Designing a minibinder against a flavin reductase like domain-containing protein

The target was a flavin reductase like domain-containing protein from Actinomycetes.

Target sequence: MIDGRLFRDVLSQYPSGVTIVTTRDGNGVPRGFTASAFCAVSLDPPLVCVCLARSARCHPAFAGTDTFVVNFLRPEHVDLASVFAGRDVDKFAHGGFAGDGASAVAVDNALAVLVCSVHARFEAGDHTMLIGAVRSVDSSPGEPLVFHGRRFRRLTELEC

Starting binder sequence: SSAARLMIQSVINAAERYAERHGLDFDAERFRELGRENIERIAEELLEFMFPGLDPDELEALSDEEYDEHMYRVLLRAMAAAGLI

Co-folded model of the target and the binder:
């Protein structure tokens, strides 16, 4: 059995992008969470995965939804990412989202927006693996927000 | 910024719940006033302490009591680091 502190310390060395994942619940109310546990899964069909804690307050919305949006974040979104990791505030009240439709709104000026239909859900320990079939994408150039060493970071170019 | 105000508000709300539940001395209105007067400095300090020892996904997994205790500790550390207490 691996020590939990050692496991988290080792995992923190693996850099990741940062996402905000959104949906609308059964009443049309926007719900969402900040996630670093994102990966590409398949090209054909085009599939992605996000992991959501089963104990998360937003979990029922994602368990019941047919669609969700994955928003890749930029460094300018660091405060927004922190709000979406928090509780007991209206995460959507401060603006910073765009959209008009039946799905949860996209993050303004996101690095990329992936609109997904739910392909599958799998339980994996204390998380749900939410597999999305990517239906549309939108992206623009720029720098990603990174999570590494338990901190939000920027990327810098390598020097030769 | 609006996100920075919401983050500060969220942390203070959680800290207040923890303090009330445990009978701790905690002047929530003072912290809200300091938060309004020092938005950028407090937001910067909160980000320094909010995720040490926790992955972003790990905050989603905390129990309500664990979350409130964590944010209580984070708030006090951030305010002290900002020189406000």
């Amino acid at each position: 059995m691996i020590d939990g502190r050692l496991f988290r310390d080792v995992l923190s060395q693996y850099p990741s992008g940062v996402t905000i994942v959104t949906t609308r619940d059964g009443n049309g109310v926007p719900r969402g969470f900040t996630a670093s546990a994102f990966c590409a899964v398949s090209l054909d069909p085009p599939l992605v995965c996000v992991c959501l804690a089963r104990s998360a307050r937003c979990h029922p919305a994602f368990a019941g939804t047919d669609t969700f949006v994955v928003n890749f974040l930029r460094p300018e979104h660091v405060d927004l990412a922190s709000v979406f990791a928090g509780r007991d505030v209206d995460k959507f009240a401060h603006g910073g989202f765009a959209g008009d439709g039946a799905s949860a709104v996209a993050v303004d000026n996101a690095l990329a927006v992936l609109v997904c239909s739910v392909h599958a859900r799998f339980e994996a320990g204390d998380h749900t693996m939410l597999i999305g079939a990517v239906r549309s994408v939108d992206s623009s150039p720029g720098e990603p927000l990174v999570f590494h060493g338990r901190r939000f970071r920027r990327l810098t170019e390598l020097e030769c | 910024s609006s996100a920075a105000r919401l983050m500060i508000q969220s942390v203070i709300n959680a800290a207040e719940r923890y303090a009330e539940r445990h009978g701790l001395d905690f002047d929530a209105e003072r912290f809200r006033e300091l938060g309004r007067e020092n938005i950028e400095r407090i937001a910067e300090e909160l980000l320094e302490f909010m995720f040490p020892g926790l992955d972003p996904d790990e905050l989603e997994a905390l129990s309500d009591e664990e979350y409130d205790e964590h944010m209580y500790r984070v708030l006090l550390r951030a305010m002290a680091a900002a020189g406000l207490i």

All structures and binding outcomes here were predicted by computation rather than measured.

1. Introducing L6N/D57N gave a predicted decline in binding from the starting design, which remained the reference. In the binder, L6 of helix 1 had rested against target V83 and H94, while D57 of helix 4 had grazed target T34. The variant could not be placed reliably on the target, so there were no new contacts to explain the decline.

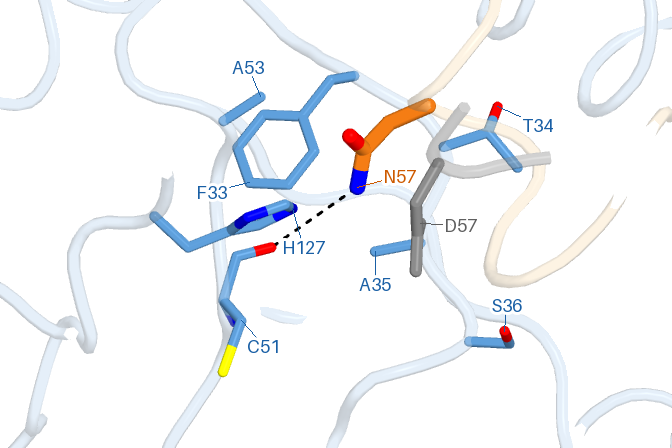
D57N near target T34, A35 and S36, with the old side chain gray, the new one orange and target residues blue. In every panel, a dashed line is a polar contact in that particular model; the text goes by what most predictions agree on, which may be fewer bonds.

2. A3V/P56S, when placed in the reference, left predicted binding about where it was. Valine in helix 1 kept the contact with target D79 and also reached V83. In helix 4, serine traded proline's packing against target F147 for a hydrogen bond to the target T34 backbone. Gains and losses may have balanced, and neither change was kept.

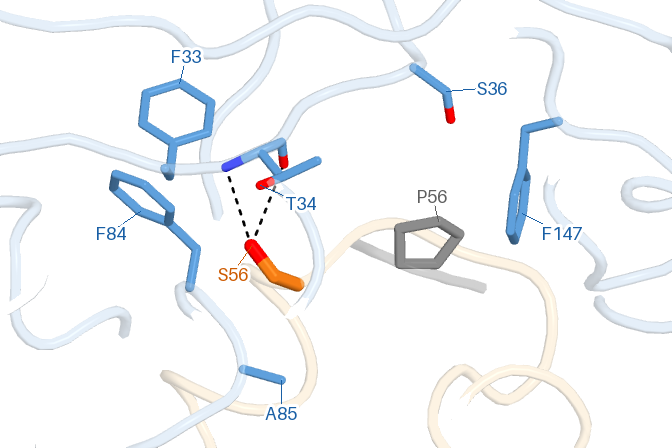
P56S beside target T34 and F147.

3. With L59Q/E60Q included, the binder was predicted to outbind the reference by a wide margin. In helix 4, position 59 kept its backbone hydrogen bond to target R87 but stopped packing against A85. Position 60 left target A56, took up the A85 contact and hydrogen-bonded to the target T34 backbone. A neutral amide, able to donate hydrogen bonds, may have suited this spot better than a carboxylate, though neither change was tested alone. This design became the reference.

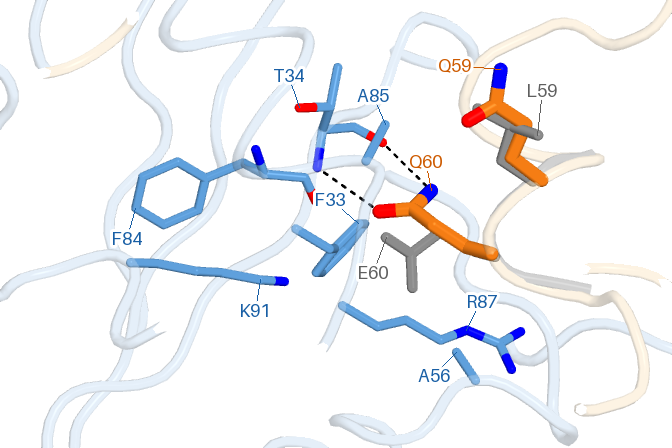
L59Q/E60Q among target T34, A56, A85 and R87.

4. The modeled complex suggested that Q9Y/E58D loosened binding relative to the reference. Tyrosine in helix 1 only brushed target V89, where glutamine had packed. The shorter acid at position 58 retained the salt bridge to target R8, but nearby binder Q60 and A61 lost contacts with target A85 and S55, respectively. Either region could have been responsible, and the pair was dropped.

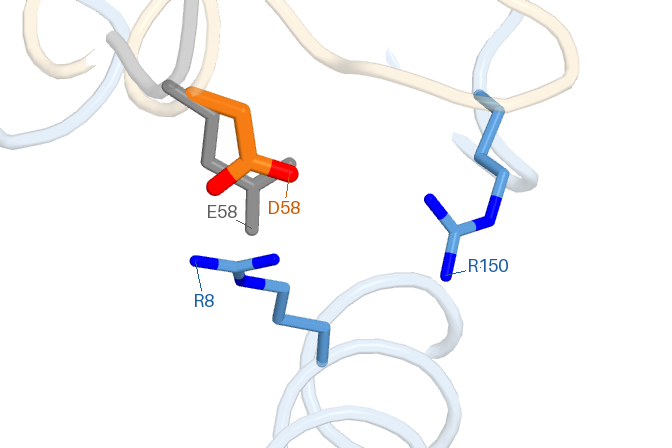
E58D with target R8 and R150.

5. Introducing L47M/E48G brought a steep decline in predicted binding. In helix 3, L47 had touched target V78 and F152, whereas methionine held only V78. Glycine removed the salt bridge from binder E48 to target R151, and its flexibility may also have destabilized the helix. The reference stood.

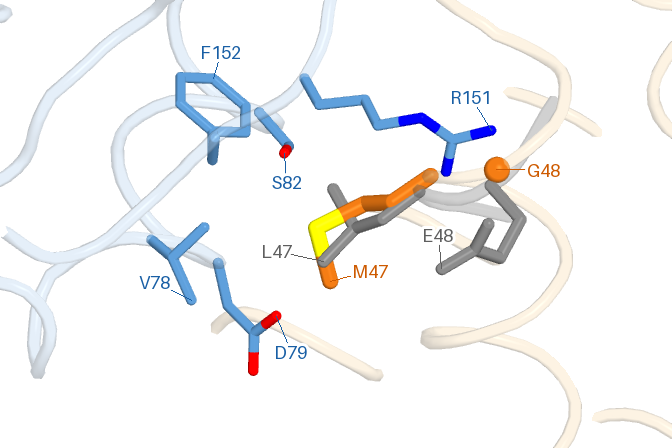
L47M/E48G facing target V78, R151 and F152.

6. N13E/P52V, placed in the reference, shifted predicted binding very unfavorably. Binder N13 had hydrogen-bonded to the target D88 backbone, while glutamate merely skimmed target V89. In the binder's loop, valine lost the backbone hydrogen bond that P52 had made to target R150, and binder Q59 also lost its bond to target R87. These missing bonds plausibly contributed, and both changes were discarded.

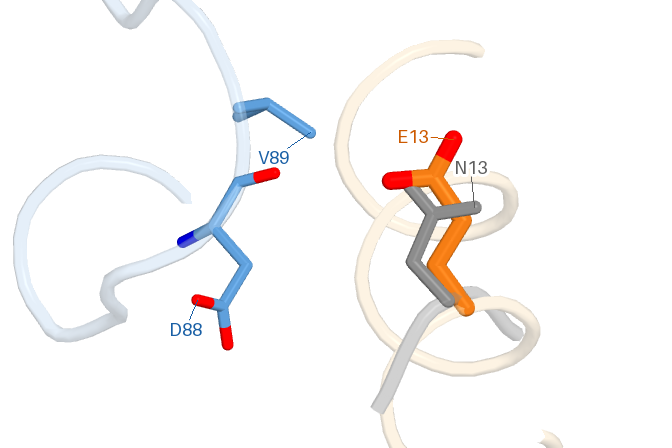
N13E next to target D88 and V89.

7. With F51L/D55T included, the binder was expected to fall far short of the reference. From the loop before helix 4, F51 had spanned target S82, A85, F147 and F152, of which leucine reached only F152. Threonine kept the contact with target F147 and added R150. Loss of the broad aromatic ring seemed the likelier cause, although it was not isolated. Neither change was retained.

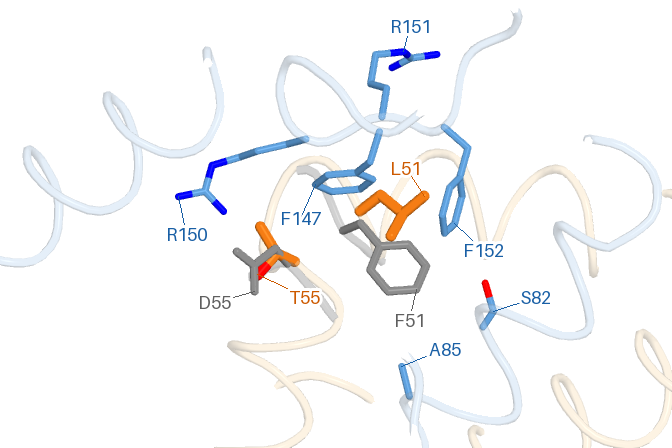
F51L/D55T among target S82, A85, F147, R150 and F152.

8. The model suggested that S2H/Q60L weakened binding compared with the reference. Histidine in helix 1 lay against target H94, as serine had. Leucine touched target F33 but gave up glutamine's contact with target A85 and its hydrogen bond to the T34 backbone. A hydrocarbon side chain cannot make that bond, which may explain the loss. The reference was unchanged.

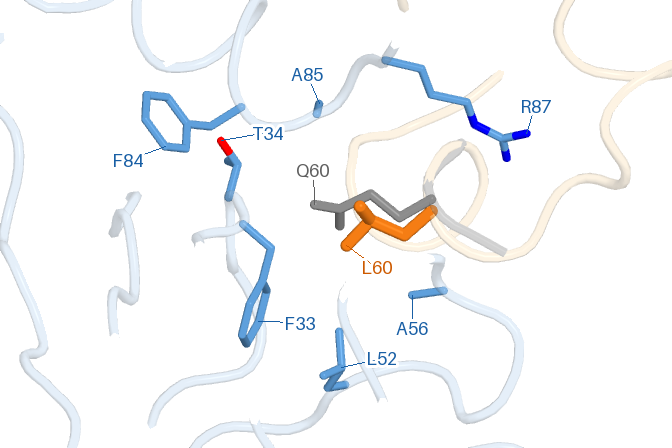
Q60L near target F33, T34 and A85.

9. Introducing A43R/P52E gave an improvement in predicted binding. Alanine in helix 3 had made no lasting contact, but the long, positive arginine reached target D79 and formed a salt bridge. Glutamate at position 52 lost the backbone hydrogen bond to target R150, so the new charge pair was the more plausible source of the gain. That bond thus looked dispensable, casting suspicion on N13E in design 6. Both changes entered the reference.

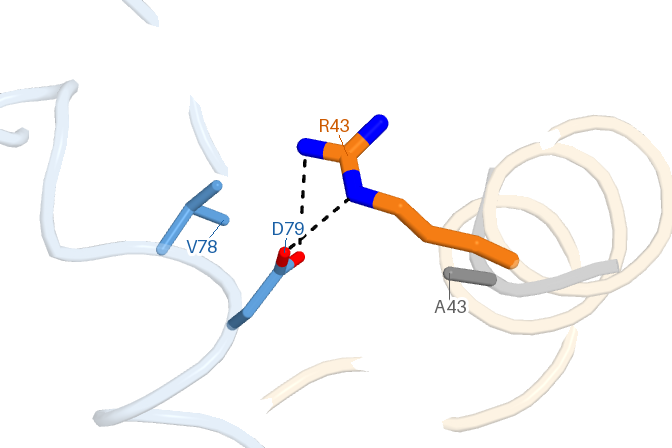
A43R beside target V78 and D79.

10. M7F/A80R, when added to the reference, shifted predicted binding favorably. Phenylalanine in helix 1 lay against target S82, as methionine had, and position 80 in helix 5 made no stable target contact before or after. Elsewhere, binder Q59 gained a hydrogen bond to the target A85 backbone, while binder S10 lost one to target R87. The contacts did not clearly explain the gain. This design became the reference.

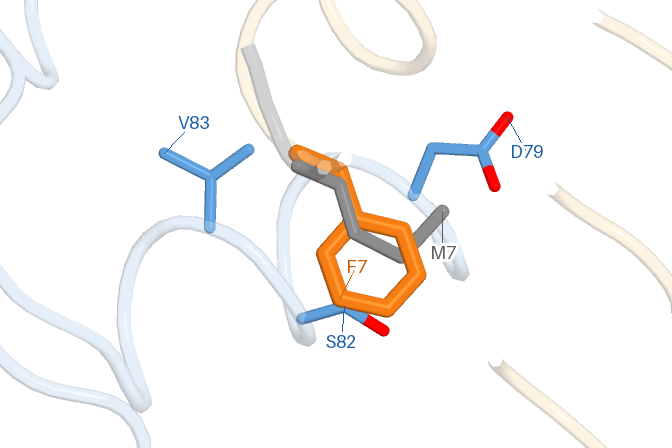
M7F with target D79, S82 and V83.

11. Carrying Q9M/D57N, the binder was predicted to underperform the reference. Methionine lost glutamine's packing against target V89. Asparagine replaced aspartate's hydrogen bond to target S36 with only glancing contacts, and binder Q60 came away from target A85. Both substitutions roughly preserved size, which suggested that side-chain chemistry mattered at one or both sites. Neither was kept.

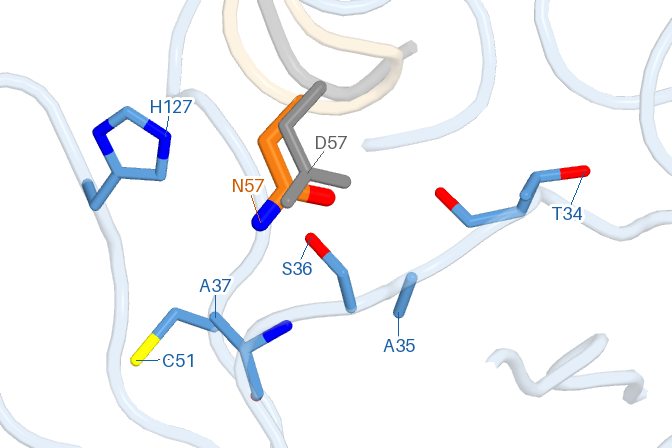
D57N alongside target T34, A35, S36 and A37.

12. The modeled complex indicated that Q9M/L62Y greatly loosened binding versus the reference. Methionine again lost target V89, while tyrosine, in the loop after helix 4, preserved the backbone hydrogen bond to target R87. Binder N13 and Q59 lost their bonds to the backbones of target D88 and A85. The bulky ring may have disturbed the wider fit, and the pair was set aside.

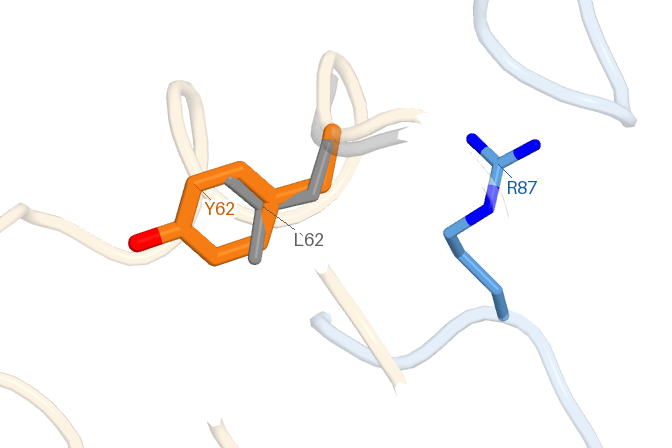
L62Y next to target R87.

13. Introducing R17D/L54V produced no real shift in predicted binding. In helix 1, a salt bridge to target D88 gave way to two neighboring negative charges, while loop position 54 lost a faint contact with target R150. The bridge may have been worth little, or new packing by binder D57 and Q60 may have compensated. The reference stayed as it was.

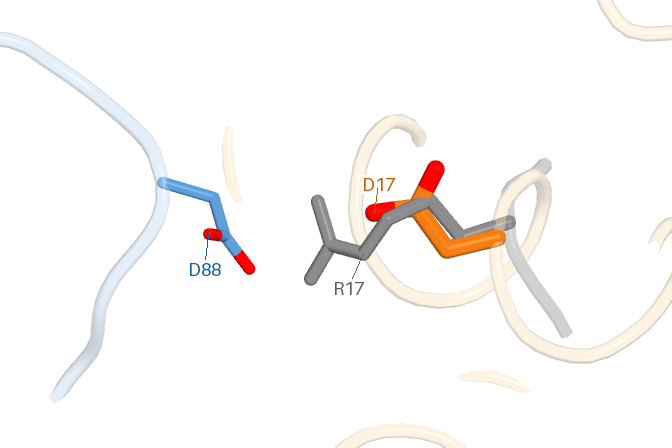
R17D opposite target D88.

14. F7M/R43K, placed in the reference, moved predicted binding unfavorably. Methionine touched target D79 and S82, and lysine kept the salt bridge to D79, so the direct contacts offered little explanation. Binder Q59 did lose the hydrogen bond to target A85 that had appeared in design 10, hinting at an indirect role for F7. The reference kept F7 and R43.

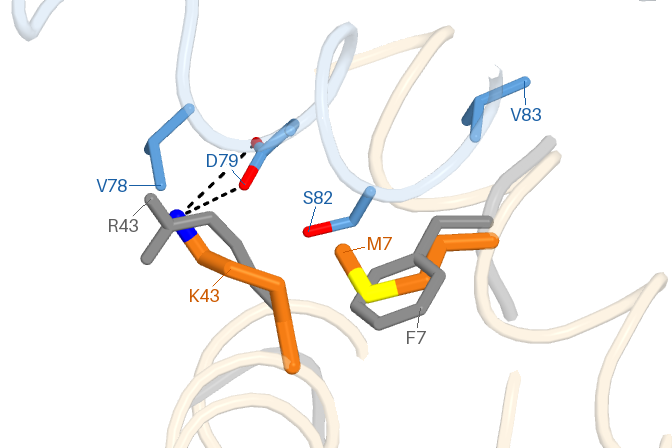
F7M/R43K near target V78, D79, S82 and V83.

15. With F7Y/Q60E included, the binder was expected to bind less well than the reference. Tyrosine still rested on target S82. Glutamate kept the backbone bond to target R87, but exchanged target T34 and A85 for A56 and the R57 backbone. This fit designs 3 and 8 in suggesting a preference for glutamine, although the tyrosine hydroxyl could also have mattered. Both changes were dropped.

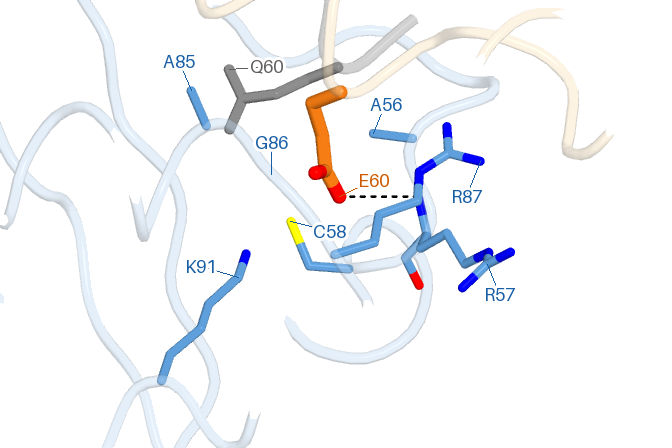
Q60E among target A56, R57, A85 and R87.

16. The model suggested that S2T/R43E loosened binding sharply relative to the reference. Threonine stayed against target H94 but lacked serine's hydrogen bond to its backbone. Glutamate replaced the salt bridge to target D79 with a like-charge pairing. Repulsion was a likely cause, in contrast to the tolerated reversal near target D88 in design 13. Neither change was adopted.

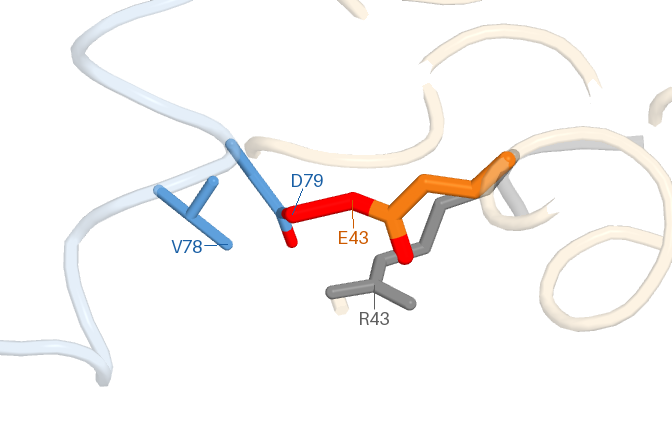
R43E facing target V78 and D79.

17. Introducing L47N/Q59W led to a large decline in predicted binding. Asparagine swapped leucine's nonpolar contact with target V78 for hydrogen bonds to target D79 and S82. Tryptophan lost glutamine's bond to the target A85 backbone and bonded to target R87 through its own backbone, while binder Q60 lost its contacts with both. Lost packing, crowding in helix 4, or both may have outweighed the new bonds, and the reference stood.

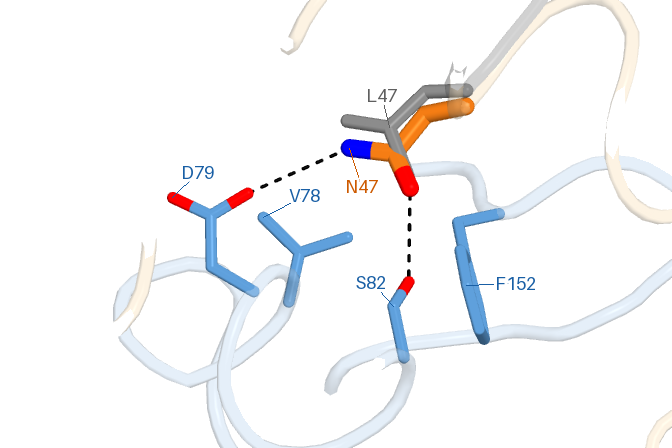
L47N with target V78, D79, S82 and F152.

The best design overall was design 10, which carried M7F/A43R/P52E/L59Q/E60Q/A80R. It was predicted to bind far better than the starting design, and its interface was modeled with confidence.

Final binder sequence: SSAARLFIQSVINAAERYAERHGLDFDAERFRELGRENIERIREELLEFMFEGLDPDEQQALSDEEYDEHMYRVLLRAMRAAGLI

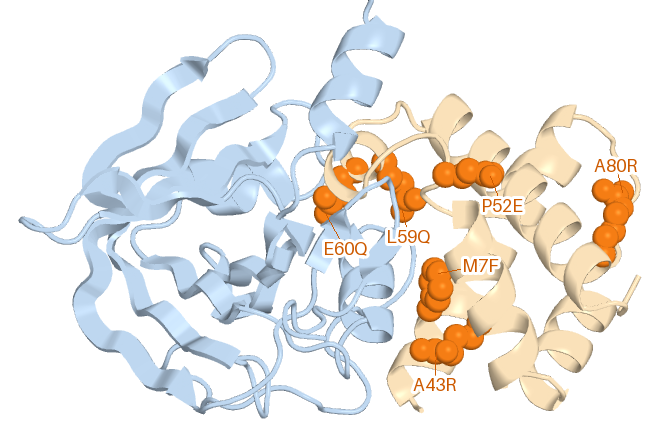
The whole final complex, with the target pale blue, the binder pale orange and side chains that differ from the start as orange spheres.

Because changes came in pairs, what this target wanted at any single position remained an inference. In binder helix 4, the predictions favored glutamines at 59 and 60, bonding to the backbones of target A85 and T34, and aspartate at 57 for target S36. In helix 3 they favored arginine at 43 for target D79, leucine at 47 for target V78 and glutamate at 48 for target R151. The following loop did best with phenylalanine at 51, across target A85, F147 and F152. In helix 1 they favored phenylalanine at 7, glutamine at 9 and asparagine at 13, meeting target S82, V89 and the D88 backbone. Binder D64 and Y67 also engaged target R87, but were never varied.

The predictions disfavored designs with an acid at binder position 13, 43 or 60, leucine at 51 or 60, glycine at 48, a replacement for Q9 or L47, or a bulky aromatic at 59 or 62. They were more tolerant of the substitutions tried at 3, 17, 52, 54 and 56. Overall, they favored neutral amides directed at the target's backbone, preserved nonpolar packing, and complementary charges at target D79 and R151.